Engineer: The surface to be covered is a patch made mostly of loops and helices on a DUF6884 domain-containing protein from Streptomyces. This is the target: MTATRLVVIPCAARKLDHPAPAGELYVGSYHRACRAAADRLIVDGGTLLILSDLHGFVRTTQVLQPYDTRPGDPDGVTVDRLREQAGELGVDQAEDVIVLAGRFYVGHCREVWPHALTPLIGVGMGIGRQLQRLAAIRDGRDPRHYV

Our first template is a 69-residue minibinder: SELKEFLEDLDRKSGELTFYPELEDLLEDSIRRARRMRSRRERRRFLDEMRREFARKFEEFRERVARHR

Here is the predicted structure of the unmutated complex.
Amino acid sequence: MTATRLVVIPCAARKLDHPAPAGELYVGSYHRACRAAADRLIVDGGTLLILSDLHGFVRTTQVLQPYDTRPGDPDGVTVDRLREQAGELGVDQAEDVIVLAGRFYVGHCREVWPHALTPLIGVGMGIGRQLQRLAAIRDGRDPRHYV
Amino acid sequence: SELKEFLEDLDRKSGELTFYPELEDLLEDSIRRARRMRSRRERRRFLDEMRREFARKFEEFRERVARHR
Repeated sequence: MTATRLVVIPCAARKLDHPAPAGELYVGSYHRACRAAADRLIVDGGTLLILSDLHGFVRTTQVLQPYDTRPGDPDGVTVDRLREQAGELGVDQAEDVIVLAGRFYVGHCREVWPHALTPLIGVGMGIGRQLQRLAAIRDGRDPRHYV
Repeated sequence: SELKEFLEDLDRKSGELTFYPELEDLLEDSIRRARRMRSRRERRRFLDEMRREFARKFEEFRERVARHR
């Protein structure tokens, strides 16, 4: 009855200075806000992926080295690689997809899931309003309210 | 306050492009430094500098991602 939920959140520039599982590696405040909202969205089940600028989609348990790759850098993950990863992870056909990120990462994710919900996108959606929406979702607001 | 006005102005001007990790670090540093300043004039001067730095970062980001379309 209920479709399996997929939530995608972005990485962060601020990282631990040693190898760690992806769910622990990123320590930026925006990433943490996305994580808190994502955890609420999958509380009854679902999959959480982090979109790494270098590695693409990674599970929270995947151990990564800290890296300096930025959005748009030449060594950044490609859309073709993201499509491959979605297949490898078994989520390429996911129907209930929510991307909690800004425009750059949403653009990548929509190449894989054109139907993804993107509650942080819209006119006037600067970082402050994005953080407000993330907090509301963390507290139980249905993300479809924002689309 | 000067910090509140700065955050509101930044929110209005950043649009959908505000999220990426480098901006997050700059923002946290800006807030931390502004809070330590004793002079209102010094804090305003610093935040005006940060407004210009964020504008450069927004433009740099737009240019970088446009190259990889």

Analyst: None of these binders has been made or tested, so every structure and outcome is a prediction.

Engineer: Do E16P in the binder's loop, T18K and E28Q in helix 2, and H68Y in helix 3 compromise binding?

Analyst: Yes, they compromise predicted binding. Neither this design nor the template has a reliable placement on the target, so contacts cannot say why.

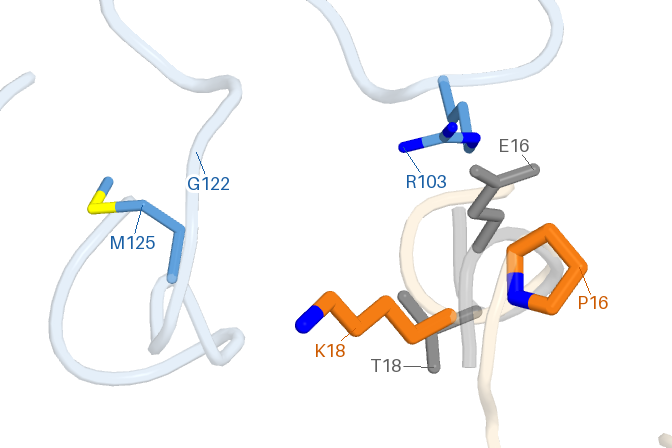
E16P and T18K near target R103, G122 and M125, with the old binder laid onto the new pose, old side chains gray, new ones orange and target residues blue. Throughout, dashed lines are the polar contacts of just the one model drawn; the text goes by what most predictions agree on, which may be fewer bonds.

Engineer: With P21L and E24N in helix 2, does the binder still hold on as well?

Analyst: No, it is predicted to hold on less well. Leucine generally suits a helix better than proline, and asparagine removes a charge, but the placement is too uncertain to interpret either mutation.

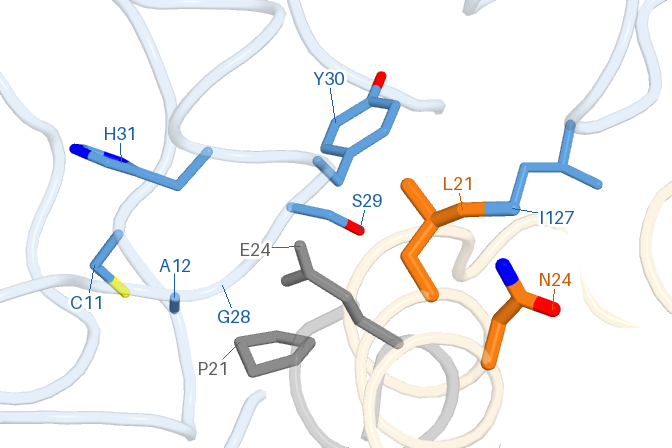
P21L and E24N beside target A12, S29, Y30 and H31.

Engineer: Does E16D, with E24R, D25K and L27I in helix 2, strengthen the hold?

Analyst: No, computed binding gets weaker. Acidic positions on helix 2 turn basic, but without a settled pose the cause stays open.

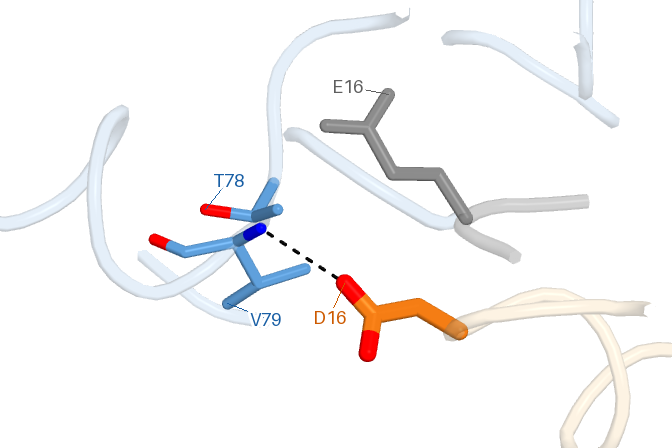
E16D near target T78 and V79, with the old binder laid onto the new pose.

Engineer: Does D11K in helix 1 compromise binding?

Analyst: Yes, in the prediction it does. This charge reversal is the only mutation, though there are no dependable contacts to explain its cost.

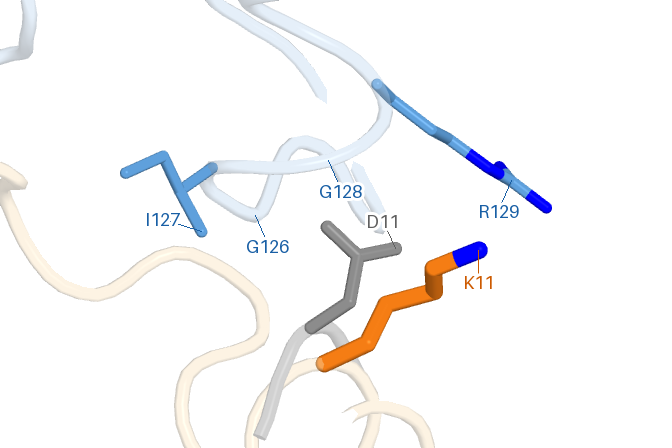
D11K beside target G126, I127, G128 and R129.

Engineer: Does the design with E16N, E28Y, R64N and H68V hold on as well as the template?

Analyst: No, its modelled hold is poorer. Charges disappear from the loop and from helices 2 and 3, and the binder still finds no definite position.

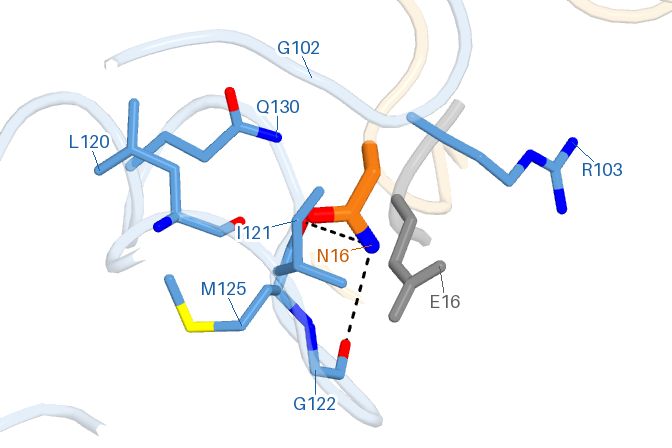
E16N near target R103, I121, G122 and M125.

Engineer: Do D11S, E16M, L17F and T18I strengthen binding?

Analyst: No, it is expected to weaken. Making the loop and the start of helix 2 more hydrophobic yields no clear pose, and the starting sequence remains the template.

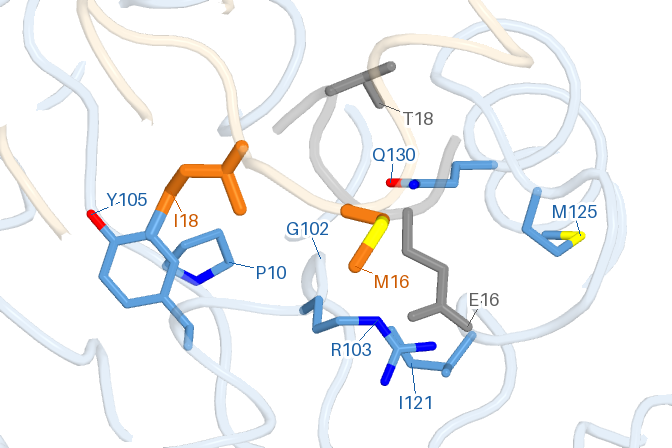
E16M and T18I near target R103, Y105, I121 and M125.

Engineer: Do E16D and P21Q compromise binding?

Analyst: No, they are a predicted improvement, and both enter the template. The binder now has a defined pose. Its D16 forms a salt bridge and a backbone-to-backbone hydrogen bond with target R103, bonds to the target's G122 backbone, and rests against its I121 and M125. Binder Q21 lies against target P10 and Y30 and hydrogen-bonds to the backbone of target C11. Neither mutation can take the credit alone, and E16D also appears in an earlier losing design.

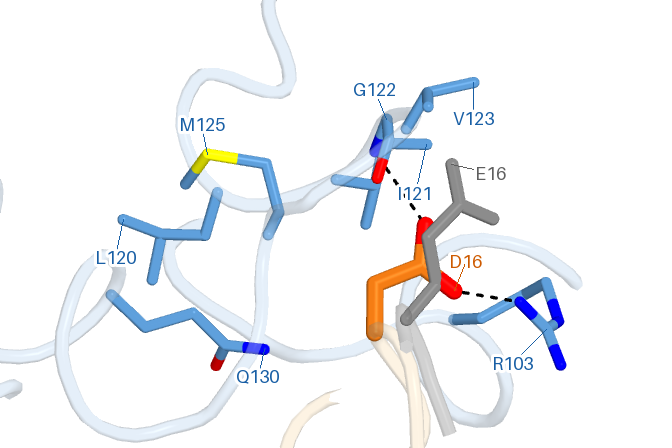
E16D beside target R103, I121, G122 and M125.

Engineer: Does the T18I design still hold onto the target as well as before?

Analyst: Yes, and even better in the prediction, so I18 is carried forward. Binder T18 touches target Y105, whereas isoleucine makes no lasting contact. Elsewhere, binder L17 reaches target F104, binder Q21 reaches target A12, and binder E24 gains a salt bridge to target R14. The benefit may be indirect, through a shift in how helix 2 sits.

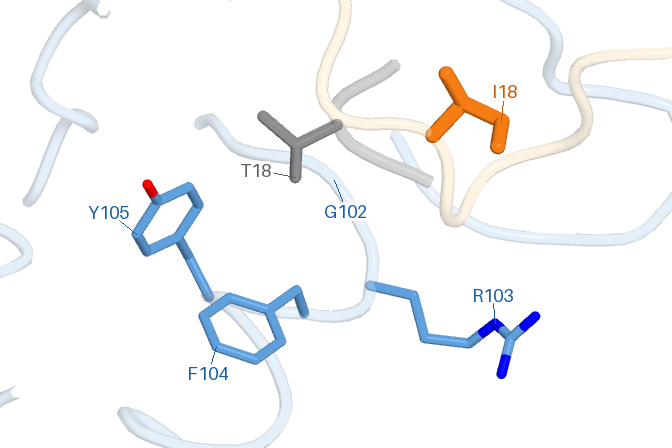
T18I beside target G102, R103, F104 and Y105.

Engineer: Does E22D in helix 2 strengthen the hold?

Analyst: No, modelled binding gets far weaker. Binder E22 only grazes target A13, R70 and P71, and the shorter aspartate grazes just A13. Binder F19 and Y20 gain contacts, but binder D16, L17 and Q21 lose theirs with target G122, F104 and A12, respectively. The faint contacts at position 22 hardly explain so large a loss.

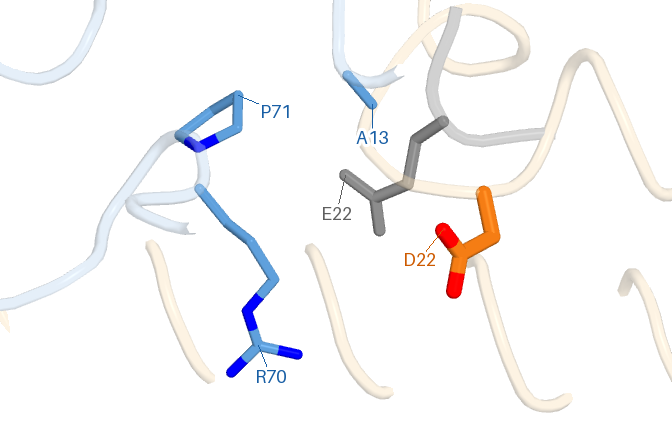
E22D beside target A13, R70 and P71.

Engineer: Do E22A and E28A compromise binding relative to the template?

Analyst: Yes, severely in the prediction, and the pose becomes uncertain. Alanine cannot keep the salt bridge from binder E28 to target R14. That may contribute, but position 22 is sensitive by itself, so the blame cannot be divided.

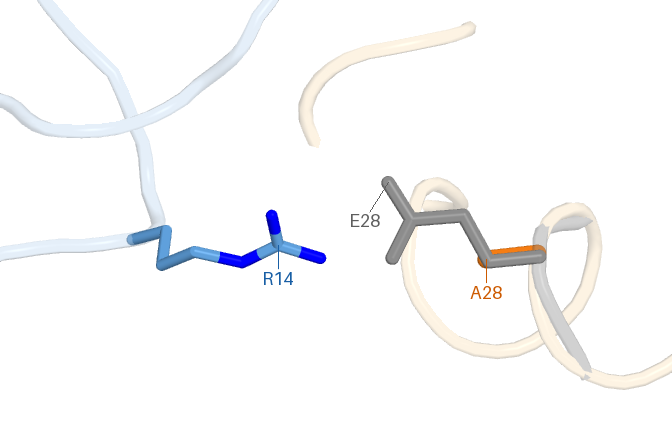
E28A near target R14, with the variant laid onto the earlier design's pose.

Engineer: With I18T, Q21L, L23A and S30T, all in helix 2, does the binder hold on as well?

Analyst: Yes, it is predicted to hold far better, and this becomes the template. Binder L21 gives up glutamine's bond to target C11, nestles among target P10, A12, Y30 and H31, and makes a backbone hydrogen bond with target A13. That largely nonpolar site plausibly suits leucine, although the earlier loss with P21L and E24N suggests context matters. The restored binder T18 touches target P71, F104 and Y105, while binder positions 23 and 30 stay off the interface. Binder D11 and L17 also gain packing against target I127 and Y30, respectively. No single mutation's share is isolated.

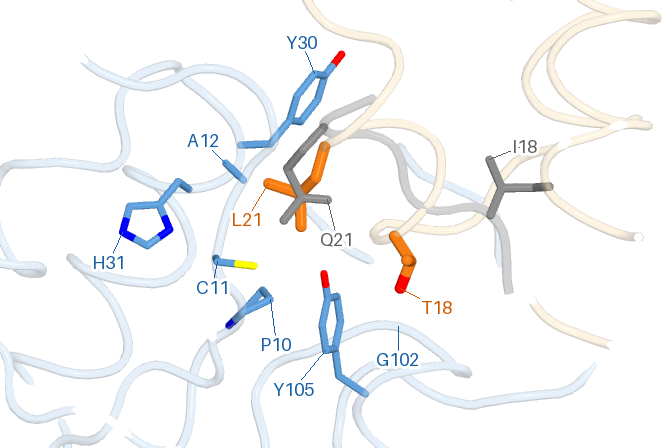
Q21L and I18T among target P10, A12, Y30, H31 and Y105.

Engineer: Does R64G in helix 3 strengthen binding?

Analyst: No, predicted binding falls sharply, and the binder loses its defined placement. Despite the like charge of nearby target R70, binder R64 lies along target R70, P71 and G72 and hydrogen-bonds to the P71 backbone. Glycine has no side chain to do this and may also loosen the helix.

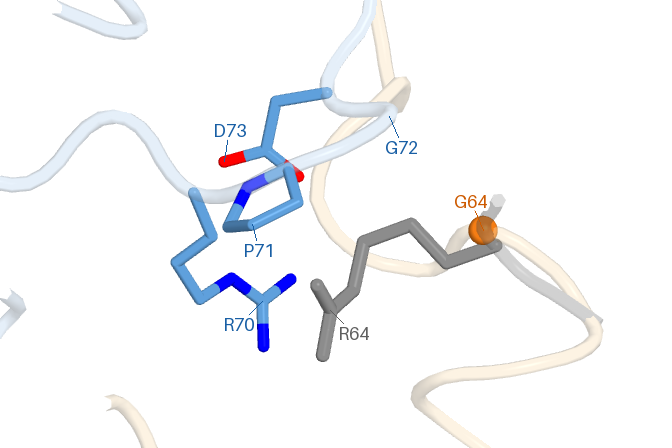
R64G near target R70, P71, G72 and D73, with the variant laid onto the earlier design's pose.

Engineer: Do E8R, L21N, E63R and H68R, spread across the helices, compromise binding?

Analyst: Yes, the computed loss is large. Binder N21 bonds to the target's C11 backbone but loses leucine's packing. Binder R68 keeps histidine's contact with target G72 but not with target F104, and binder positions 8 and 63 stay out of steady contact. Lost packing is a likely cause, though the mutations are not separated.

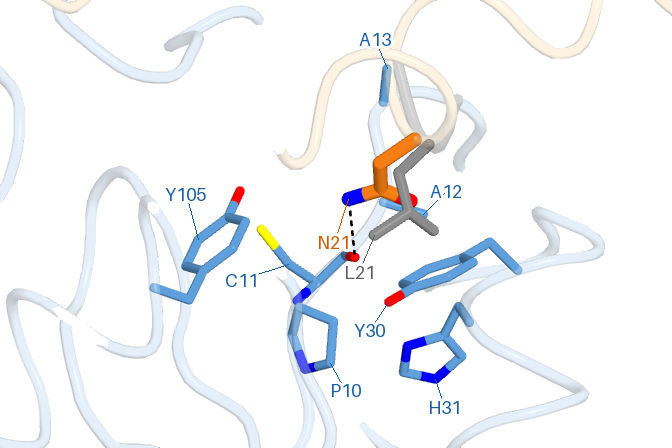
L21N among target P10, C11, A12, Y30 and H31.

Engineer: Does the design with E60I in helix 3 still hold on as well?

Analyst: No, its predicted hold is far poorer. Binder E60 forms a salt bridge with target R70, while uncharged isoleucine finds no steady partner. The acid may also ease the repulsion between target R70 and binder R64.

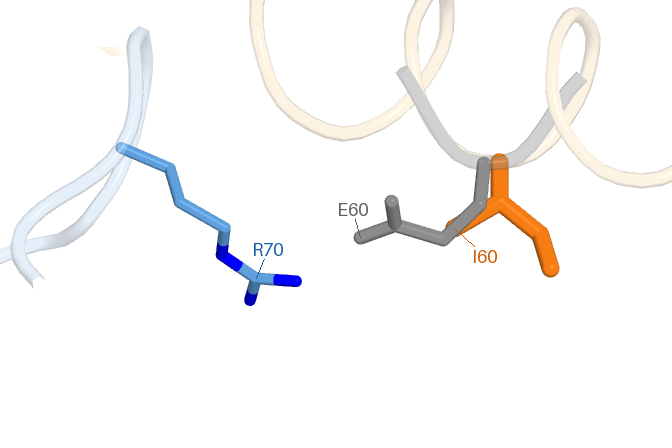
E60I beside target R70.

Engineer: Do L17E and E60V strengthen the hold?

Analyst: No, binding is expected to be much weaker. Binder L17 sits against target Y30, A101 and I127, whereas glutamate touches target G102 and Q130 instead, probably because a charge suits that hydrophobic patch poorly. Binder V60 also loses the bridge to target R70, so either mutation could be responsible.

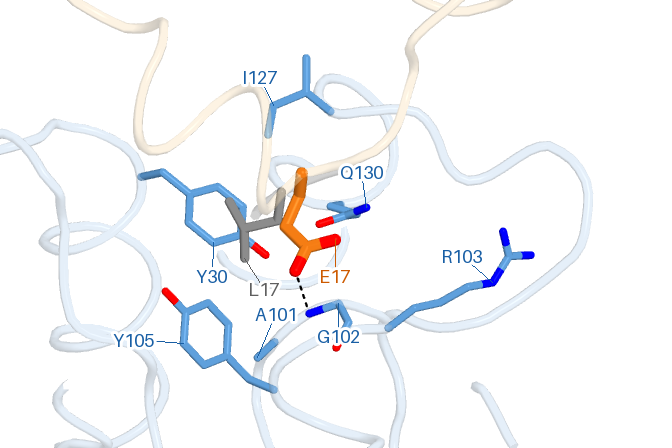
L17E near target Y30, A101, G102, I127 and Q130.

Engineer: Do L17A and L21N compromise binding?

Analyst: Yes, heavily in the prediction. Of leucine's partners, the small binder A17 keeps only target Y30. Binder N21 touches target A12 and bonds to the target's C11 backbone, but loses its P10, Y30 and H31. New hydrogen bonds from binder Y20 and E24 apparently cannot make up for the missing nonpolar bulk.

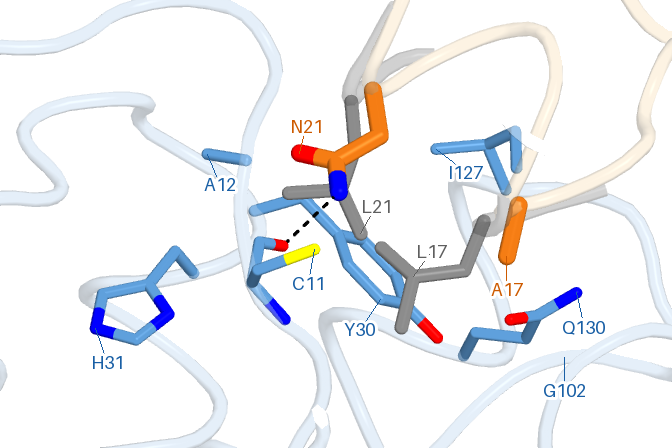
L17A and L21N near target C11, A12, Y30 and I127.

Engineer: Which design is best overall?

Analyst: The template carrying E16D, P21L, L23A and S30T relative to the start. It is predicted to bind far better than the start, with a confidently modelled interface: SELKEFLEDLDRKSGDLTFYLEAEDLLEDTIRRARRMRSRRERRRFLDEMRREFARKFEEFRERVARHR

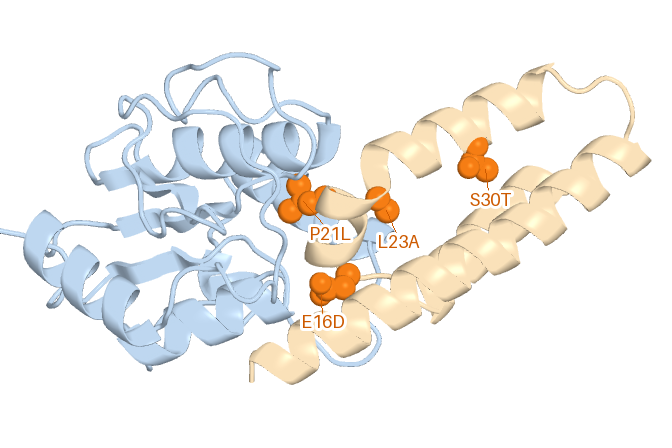
The whole final complex, with the target pale blue, the binder pale orange and side chains that differ from the start as orange spheres.

Engineer: What does this target want from a binder?

Analyst: The predictions favor a hydrophobic center on helix 2, with binder L17 against target Y30, A101 and I127, and binder L21 among target P10, A12, Y30 and H31. Around it, they favor acids facing the target's arginines: binder D16 at target R103, binder E24, D25 and E28 at target R14, and binder E60 at target R70. On helix 3, they favor the long side chain of binder R64 along the target's P71 loop. Binder position 18 can take threonine or isoleucine, depending on context.

Single mutations argue most directly against shortening binder E22, replacing the E60 acid with a hydrophobe, or removing the R64 side chain. Combined mutations also argue against a small or charged residue at binder position 17 and asparagine at 21.